# Shaping a nanobody against a NUDIX hydrolase

How can a small protein grip a surface where charged side chains crowd around scattered hydrophobic patches? Covering those patches strips water from nearby charges, which then need new partners. This site, on a NUDIX hydrolase from Pseudomonadota, posed that problem across helices, strands and loops.

The target sequence: MSKNEIDVGQIRRWFDKIDARKGIGQELYLAISQMTPSVNVDLIIKSPDDTSTLLTWRDDQYYGPGWHVPGGVIRFKEKMIERVYKVAITEFNRDLVEVNGPVGFHEMFNHTRDVRGHFVSFVFSVKFNKPPDPSLEVISEPFNGGWCWFDSCPNELIPNQAALKKYL

The starting nanobody: QVQLQESGGGLVQPGGSLRLSCAASGSISGFNVLGWYRQDPGKGRELVALIKPGGGTAYAGSVKGRFTISRDNAKNTVYLEMSSLKPEDTAVYYCNAERDGVGKYWEDFWGQGTQVTVSS

Predicted structure:
Amino acid sequence: MSKNEIDVGQIRRWFDKIDARKGIGQELYLAISQMTPSVNVDLIIKSPDDTSTLLTWRDDQYYGPGWHVPGGVIRFKEKMIERVYKVAITEFNRDLVEVNGPVGFHEMFNHTRDVRGHFVSFVFSVKFNKPPDPSLEVISEPFNGGWCWFDSCPNELIPNQAALKKYL
Amino acid sequence: QVQLQESGGGLVQPGGSLRLSCAASGSISGFNVLGWYRQDPGKGRELVALIKPGGGTAYAGSVKGRFTISRDNAKNTVYLEMSSLKPEDTAVYYCNAERDGVGKYWEDFWGQGTQVTVSS
Repeated sequence: MSKNEIDVGQIRRWFDKIDARKGIGQELYLAISQMTPSVNVDLIIKSPDDTSTLLTWRDDQYYGPGWHVPGGVIRFKEKMIERVYKVAITEFNRDLVEVNGPVGFHEMFNHTRDVRGHFVSFVFSVKFNKPPDPSLEVISEPFNGGWCWFDSCPNELIPNQAALKKYL
Repeated sequence: QVQLQESGGGLVQPGGSLRLSCAASGSISGFNVLGWYRQDPGKGRELVALIKPGGGTAYAGSVKGRFTISRDNAKNTVYLEMSSLKPEDTAVYYCNAERDGVGKYWEDFWGQGTQVTVSS
């Protein structure tokens, strides 16, 4: 076996010891993310009157800084709807009173990077049970974790989410 | 390694009440979210309730108004108060906790489950 040859049998034996339901951690996720598409949900959070969409500002190592449609990677054997609720509670401390979807999907390919380079995202239209935390509202200068309502797609939507413009 | 241990399941008549407990072996204040899931043999595992350590709660539609999730940080315990129980609530109930790993690529912890049976 050459110095550069990969021992697939040993990789299989290591994987057999992993229980993905307990989480796989960042390093294993990054390794897997260059070998297969990641599957996400994205939340189109609508105002009560359906005129505006809530976005968050994030300084993301891979896709920021910019306005983001919030979302998350679906875990092994997790239902999409469960991840939708978990995104809402973890990112915004909110329950949902309306969940519609999936209303669509989009694909993202990064053509220069393999790690986190391919996503399939299912889009849900949702509404919070109450207004988002006013202390995190962006009034003028965006900050990491801040939110804002938009009547139309802002210029600073991250380029990798351009396909989501039609929902904004 | 955080361990989660459920207790409080059992047999109850329709309309009855139960309180489930989930004791953690470490502090629960460091988790992003804790929650309860249930699994019926005829269905996959499904969400019941979620609680953020410093904040709000979320409930599946089928249990809103009947179930209440709560927490006691001093005891590192999460509770599920179940009332007006129906045969459809029969399932194994699991406690779950999520914590940020590096870069938001998560650590999940699951308990062993506790059986709730609602029948006359």

Nanobody residues are numbered sequentially along the chain, without an antibody numbering scheme. All structures and binding effects were computed, and none was measured. Each design was built on the running best and compared with it.

## 1. L50->N + V102->F

We begin in the binder's CDR2, where L50 rested against target Y85 and K86, and in CDR3, where V102 only grazed target Q26. Predicted affinity was far lower, and no reliable pose emerged. Asparagine may have spoiled a hydrophobic contact, or phenylalanine may have been too bulky.

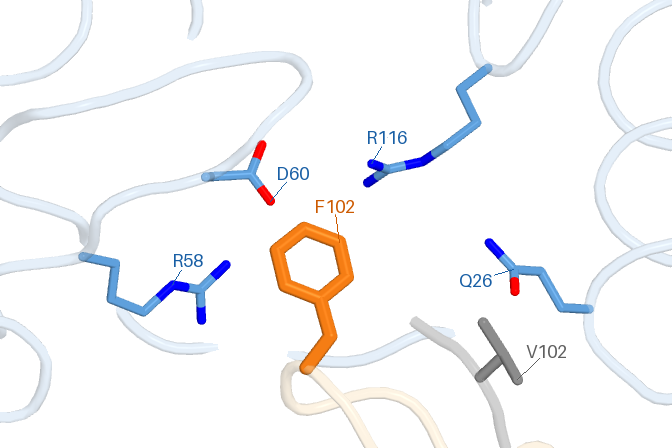
V102->F laid onto the earlier pose near target Q26, R58, D60 and R116, with the old side chain gray, the new one orange and target residues blue. Here and below, any dashes link polar atoms that lie close in one sampled model; only those that persist from model to model count as bonds in the text.

## 2. A58->P + Y59->M

Both CDR2 residues met target D95, A58 by packing and Y59 through a backbone hydrogen bond. This pair also gave far lower predicted affinity, with no dependable placement. Proline might have distorted the backbone beside D95, though methionine could share the blame.

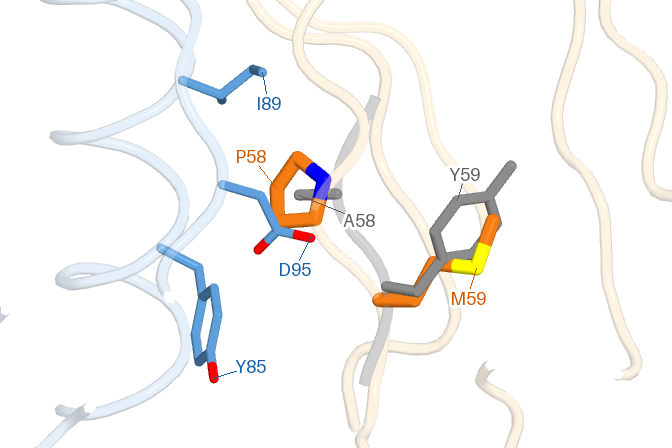
A58->P + Y59->M laid onto the earlier pose near target Y85, I89 and D95.

## 3. K104->R + W106->T

In CDR3, K104 had no lasting contact, while W106 lay against target V73 and R75. Predicted affinity was higher, and this became the running best.

The pose shifted. Binder R104 formed a salt bridge with target D42, hydrogen-bonded to the V69 backbone, packed against G71 and G72, and paired backbone to backbone with V73. Binder T106 hydrogen-bonded to target R75. Trading a bulky ring for a small polar group may have let the loop settle against the strand, but neither replacement earns the credit alone.

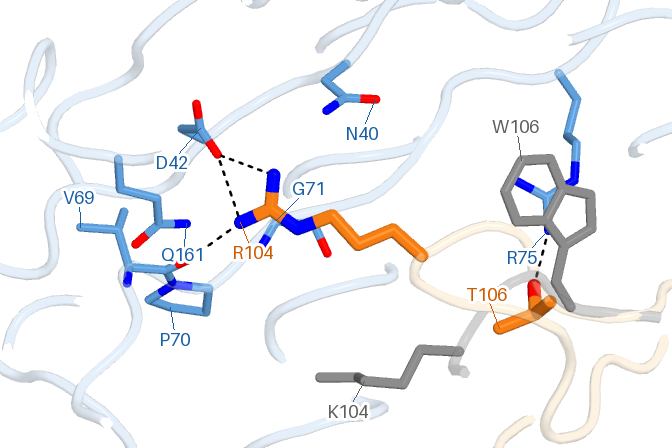
K104->R + W106->T, with the old binder laid onto the new pose, near target D42, V69, G71 and R75.

## 4. K52->R + R104->K

Binder K52 hydrogen-bonded to the target T90 backbone and touched N93, while binder R104 held its new place at target D42. The swap left predicted affinity lower.

K104 kept the arginine's contacts, and R52 added contact with target I89. Elsewhere, binder K64 lost a salt bridge to target D95, but the contacts do not clearly explain the decline.

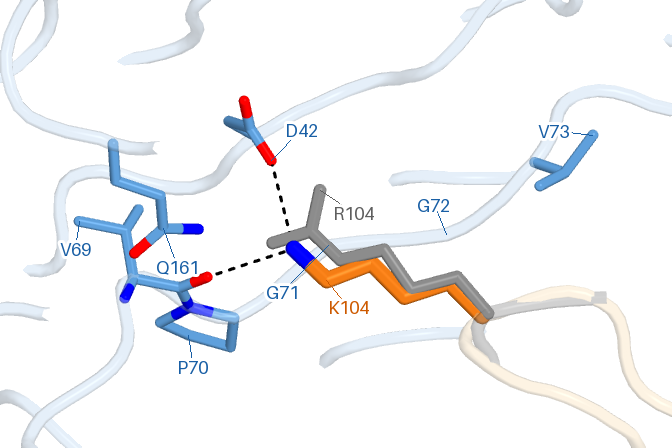
R104->K near target D42, V69, G71, G72 and V73.

## 5. L50->V + Y105->H

Binder L50 now sat against target K86 and I89. Binder Y105 lay among target I24, Y29, V73 and R75, with a backbone hydrogen bond to Q26. Far lower predicted affinity followed, and the pose became uncertain. Both new side chains were smaller, so either may have left a gap.

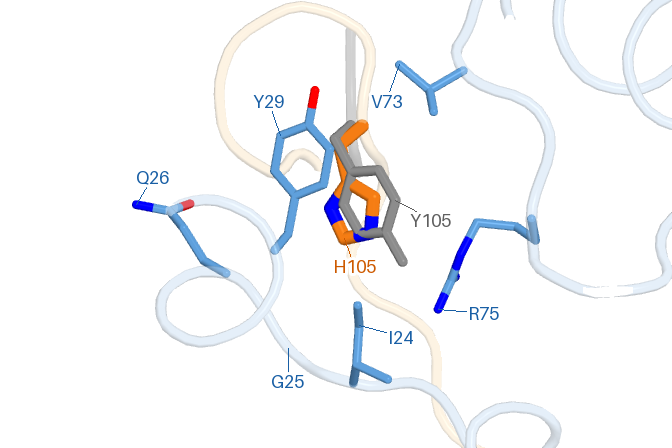
Y105->H near target I24, Q26, Y29, V73 and R75.

## 6. A58->S

The methyl group of binder A58 touched target D95. With serine there, predicted affinity was higher, and the replacement was carried forward.

S58 hydrogen-bonded to D95. A small hydroxyl probably suited the carboxylate better than a methyl did, even though salt bridges from binder K64 to target D95 and binder D108 to target R75 disappeared.

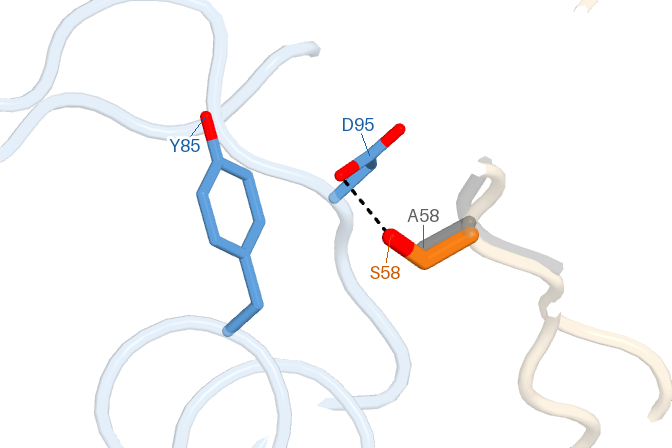
A58->S near target Y85 and D95.

## 7. G56->Y + G103->S

Binder G56 made a backbone hydrogen bond to target N93, and binder G103 brushed target R116. The result was far lower predicted affinity, without a trustworthy pose. Glycine permits backbone angles that other residues resist, and either loop may have relied on that freedom.

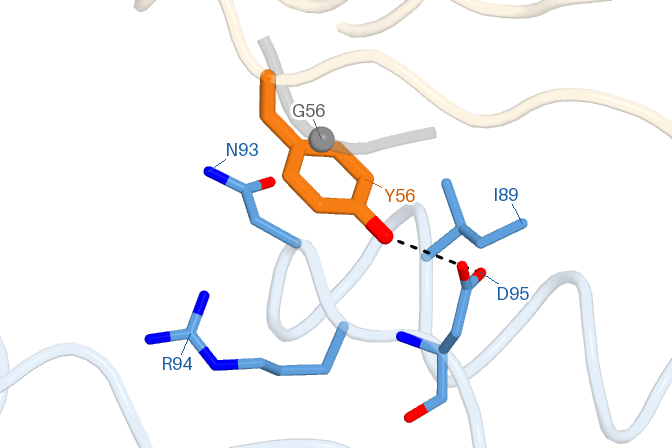
G56->Y near target I89, N93, R94 and D95.

## 8. R104->P

Binder R104 still engaged target D42, V69 and the strand from G71 to V73. Proline alone made predicted affinity far lower.

In a shifted pose, P104 merely packed against target Y29 and V73, and binder N96 and E98 each lost a contact with target K86. Proline has neither a positive charge nor a backbone NH, which plausibly explains the missing salt bridge and strand pairing.

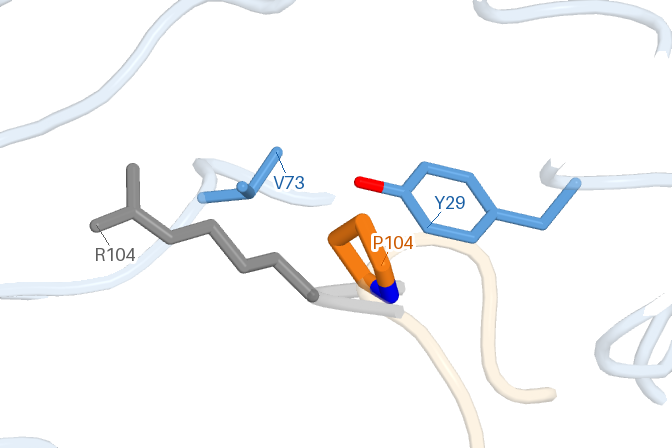
R104->P near target Y29 and V73, with the old binder laid onto the new pose.

## 9. K52->A + D108->E

Binder K52 touched target I89, T90 and N93 and hydrogen-bonded to the T90 backbone. Binder D108 barely reached target G23 and I24. Predicted affinity came out higher, giving a new running best.

A52 still packed against target I89 and N93, while binder G54 and G55 gained backbone hydrogen bonds to N93. Binder E108 touched target G23 and formed a salt bridge with R75. Alanine may have let CDR2 approach more closely, and glutamate's extra length may have helped it reach the arginine. Their separate contributions are unknown.

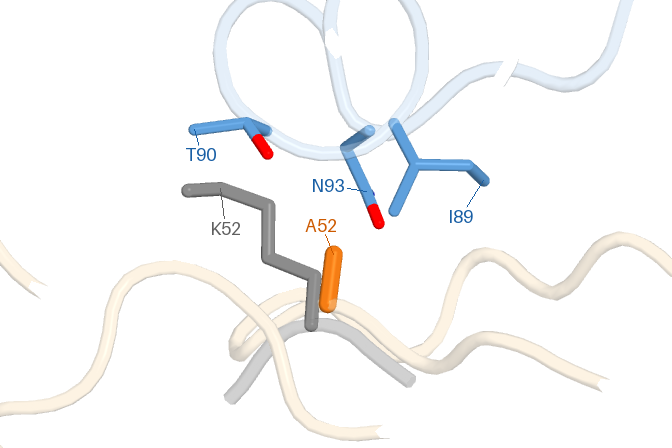
K52->A near target I89, T90 and N93.

## 10. G56->P + E98->D

Binder G56 hydrogen-bonded to target N93, and binder E98 formed salt bridges with target R75, R83 and K86. Here predicted affinity was far lower.

D98 retained only the bridge to K86. P56 simply packed against N93, and the hydrogen bonds from binder G54 and G55 vanished too. Aspartate was probably too short to span the basic cluster, while proline may have reshaped the CDR2 turn.

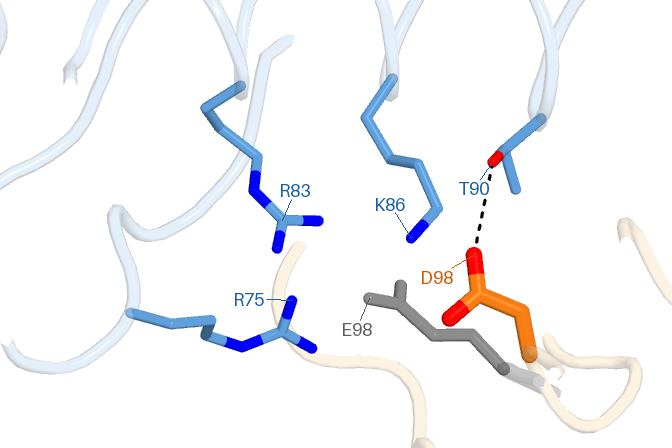
E98->D near target R75, R83, K86 and T90.

## 11. G54->F

Binder G54 used its backbone to hydrogen-bond to target N93. Predicted affinity was essentially unchanged, so the running best stayed.

F54 hardly touched N93, and both it and binder G55 lost their hydrogen bonds there. Those particular bonds therefore seemed dispensable.

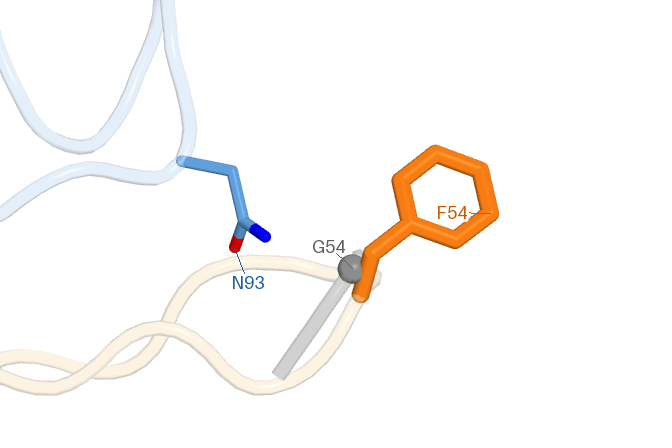
G54->F near target N93.

## 12. L50->P + A52->P

Binder L50 packed against target K86 and I89, and binder A52 against target I89 and N93. With both replaced, predicted affinity was far lower and no pose was convincing. Prolines this close together may have disrupted the strand leading into the CDR2 turn.

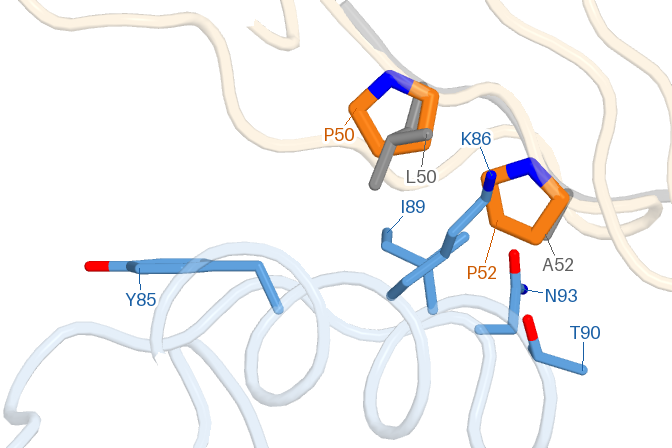
L50->P + A52->P laid onto the earlier pose near target Y85, K86, I89, T90 and N93.

## 13. G103->N + E107->D

These CDR3 residues made only glancing contact, G103 with target R116 and E107 with target Q26. Predicted affinity held about level, and neither replacement was kept.

N103 gained packing and a backbone hydrogen bond with R116, while D107 stayed peripheral. However, binder V102 lost its packing against target L30 and R116, so gains and losses may have cancelled. Position 103 evidently did not require glycine.

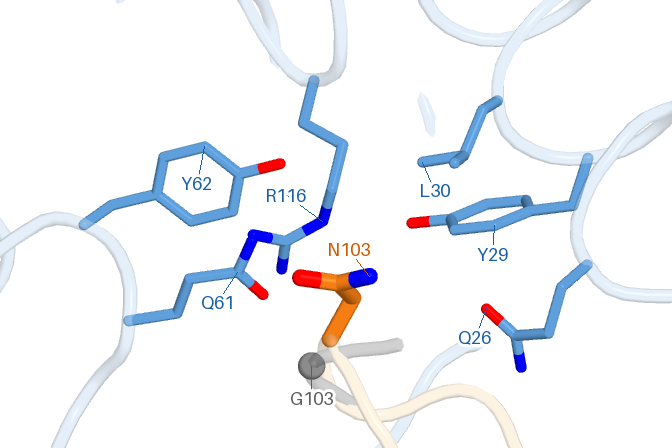
G103->N near target Q26, Y29, L30 and R116.

## 14. G101->A

Binder G101 skimmed target Q26. Adding a methyl made little difference to predicted affinity, and the running best remained.

A101 was similarly remote. Backbone hydrogen bonding to target Q26 passed from binder V102 and Y105 to D100, suggesting an even exchange.

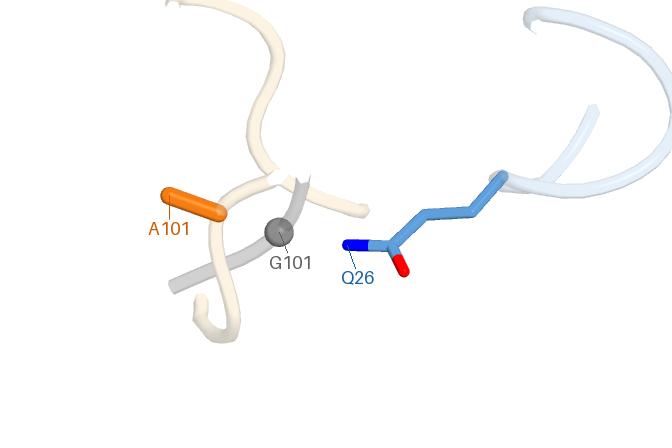
G101->A near target Q26.

## 15. G56->S + E98->V

Binder G56 still bonded to target N93, and binder E98 to target R75, R83 and K86. Predicted affinity ended far lower, with no reliable pose. Valine could not pair with those positive charges, a likely cost, though serine may also have disturbed the turn.

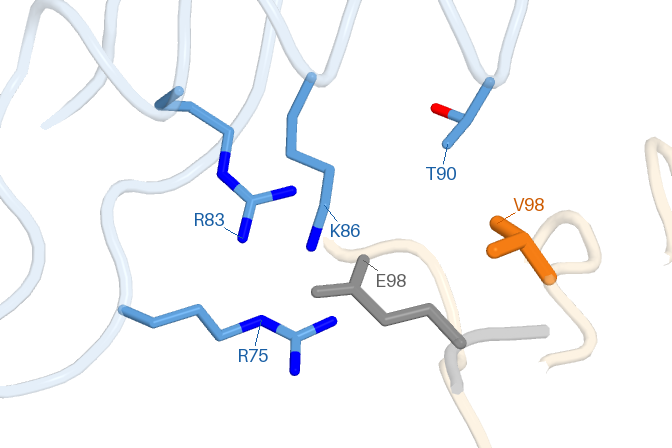
E98->V near target R75, R83, K86 and T90.

## What this target wants

The best overall was design 9, carrying K52->A + A58->S + K104->R + W106->T + D108->E. Its modelled interface was confident, and its predicted affinity was far higher than at the start.

Its sequence: QVQLQESGGGLVQPGGSLRLSCAASGSISGFNVLGWYRQDPGKGRELVALIAPGGGTSYAGSVKGRFTISRDNAKNTVYLEMSSLKPEDTAVYYCNAERDGVGRYTEEFWGQGTQVTVSS

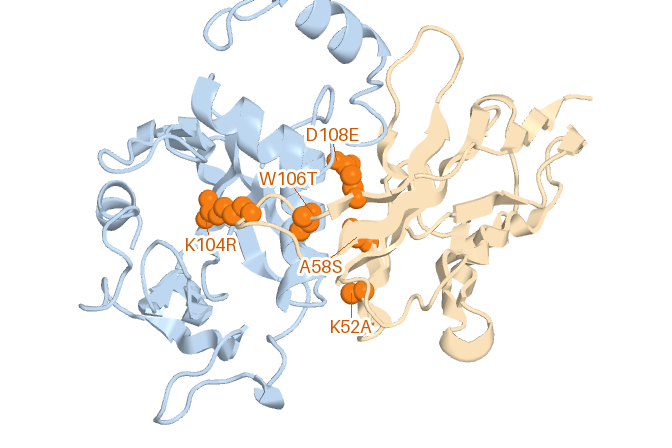
The whole final complex, with the target pale blue, the binder pale orange and side chains that differ from the start as orange spheres.

The predictions favored a CDR3 that matched the target's charges. That meant arginine at binder 104 for target D42, with its backbone free to pair with V73, and glutamate at binder 98 for target R75, R83 and K86. Threonine at binder 106 and glutamate at 108 also engaged R75, while tyrosine at 105 covered target Y29 and V73.

In CDR2, they favored leucine at binder 50 against target K86 and I89, alanine at 52 and glycine at 56 beside target N93, and serine at 58 for target D95. Only the serine's benefit was shown in isolation.

The predictions argued against proline at binder 104 and, less directly, along CDR2. Every design replacing binder L50, G56 or E98 had far lower predicted affinity, although each carried another replacement. The changes tried at binder 54, 101, 103 and 107 were tolerated but offered no gain.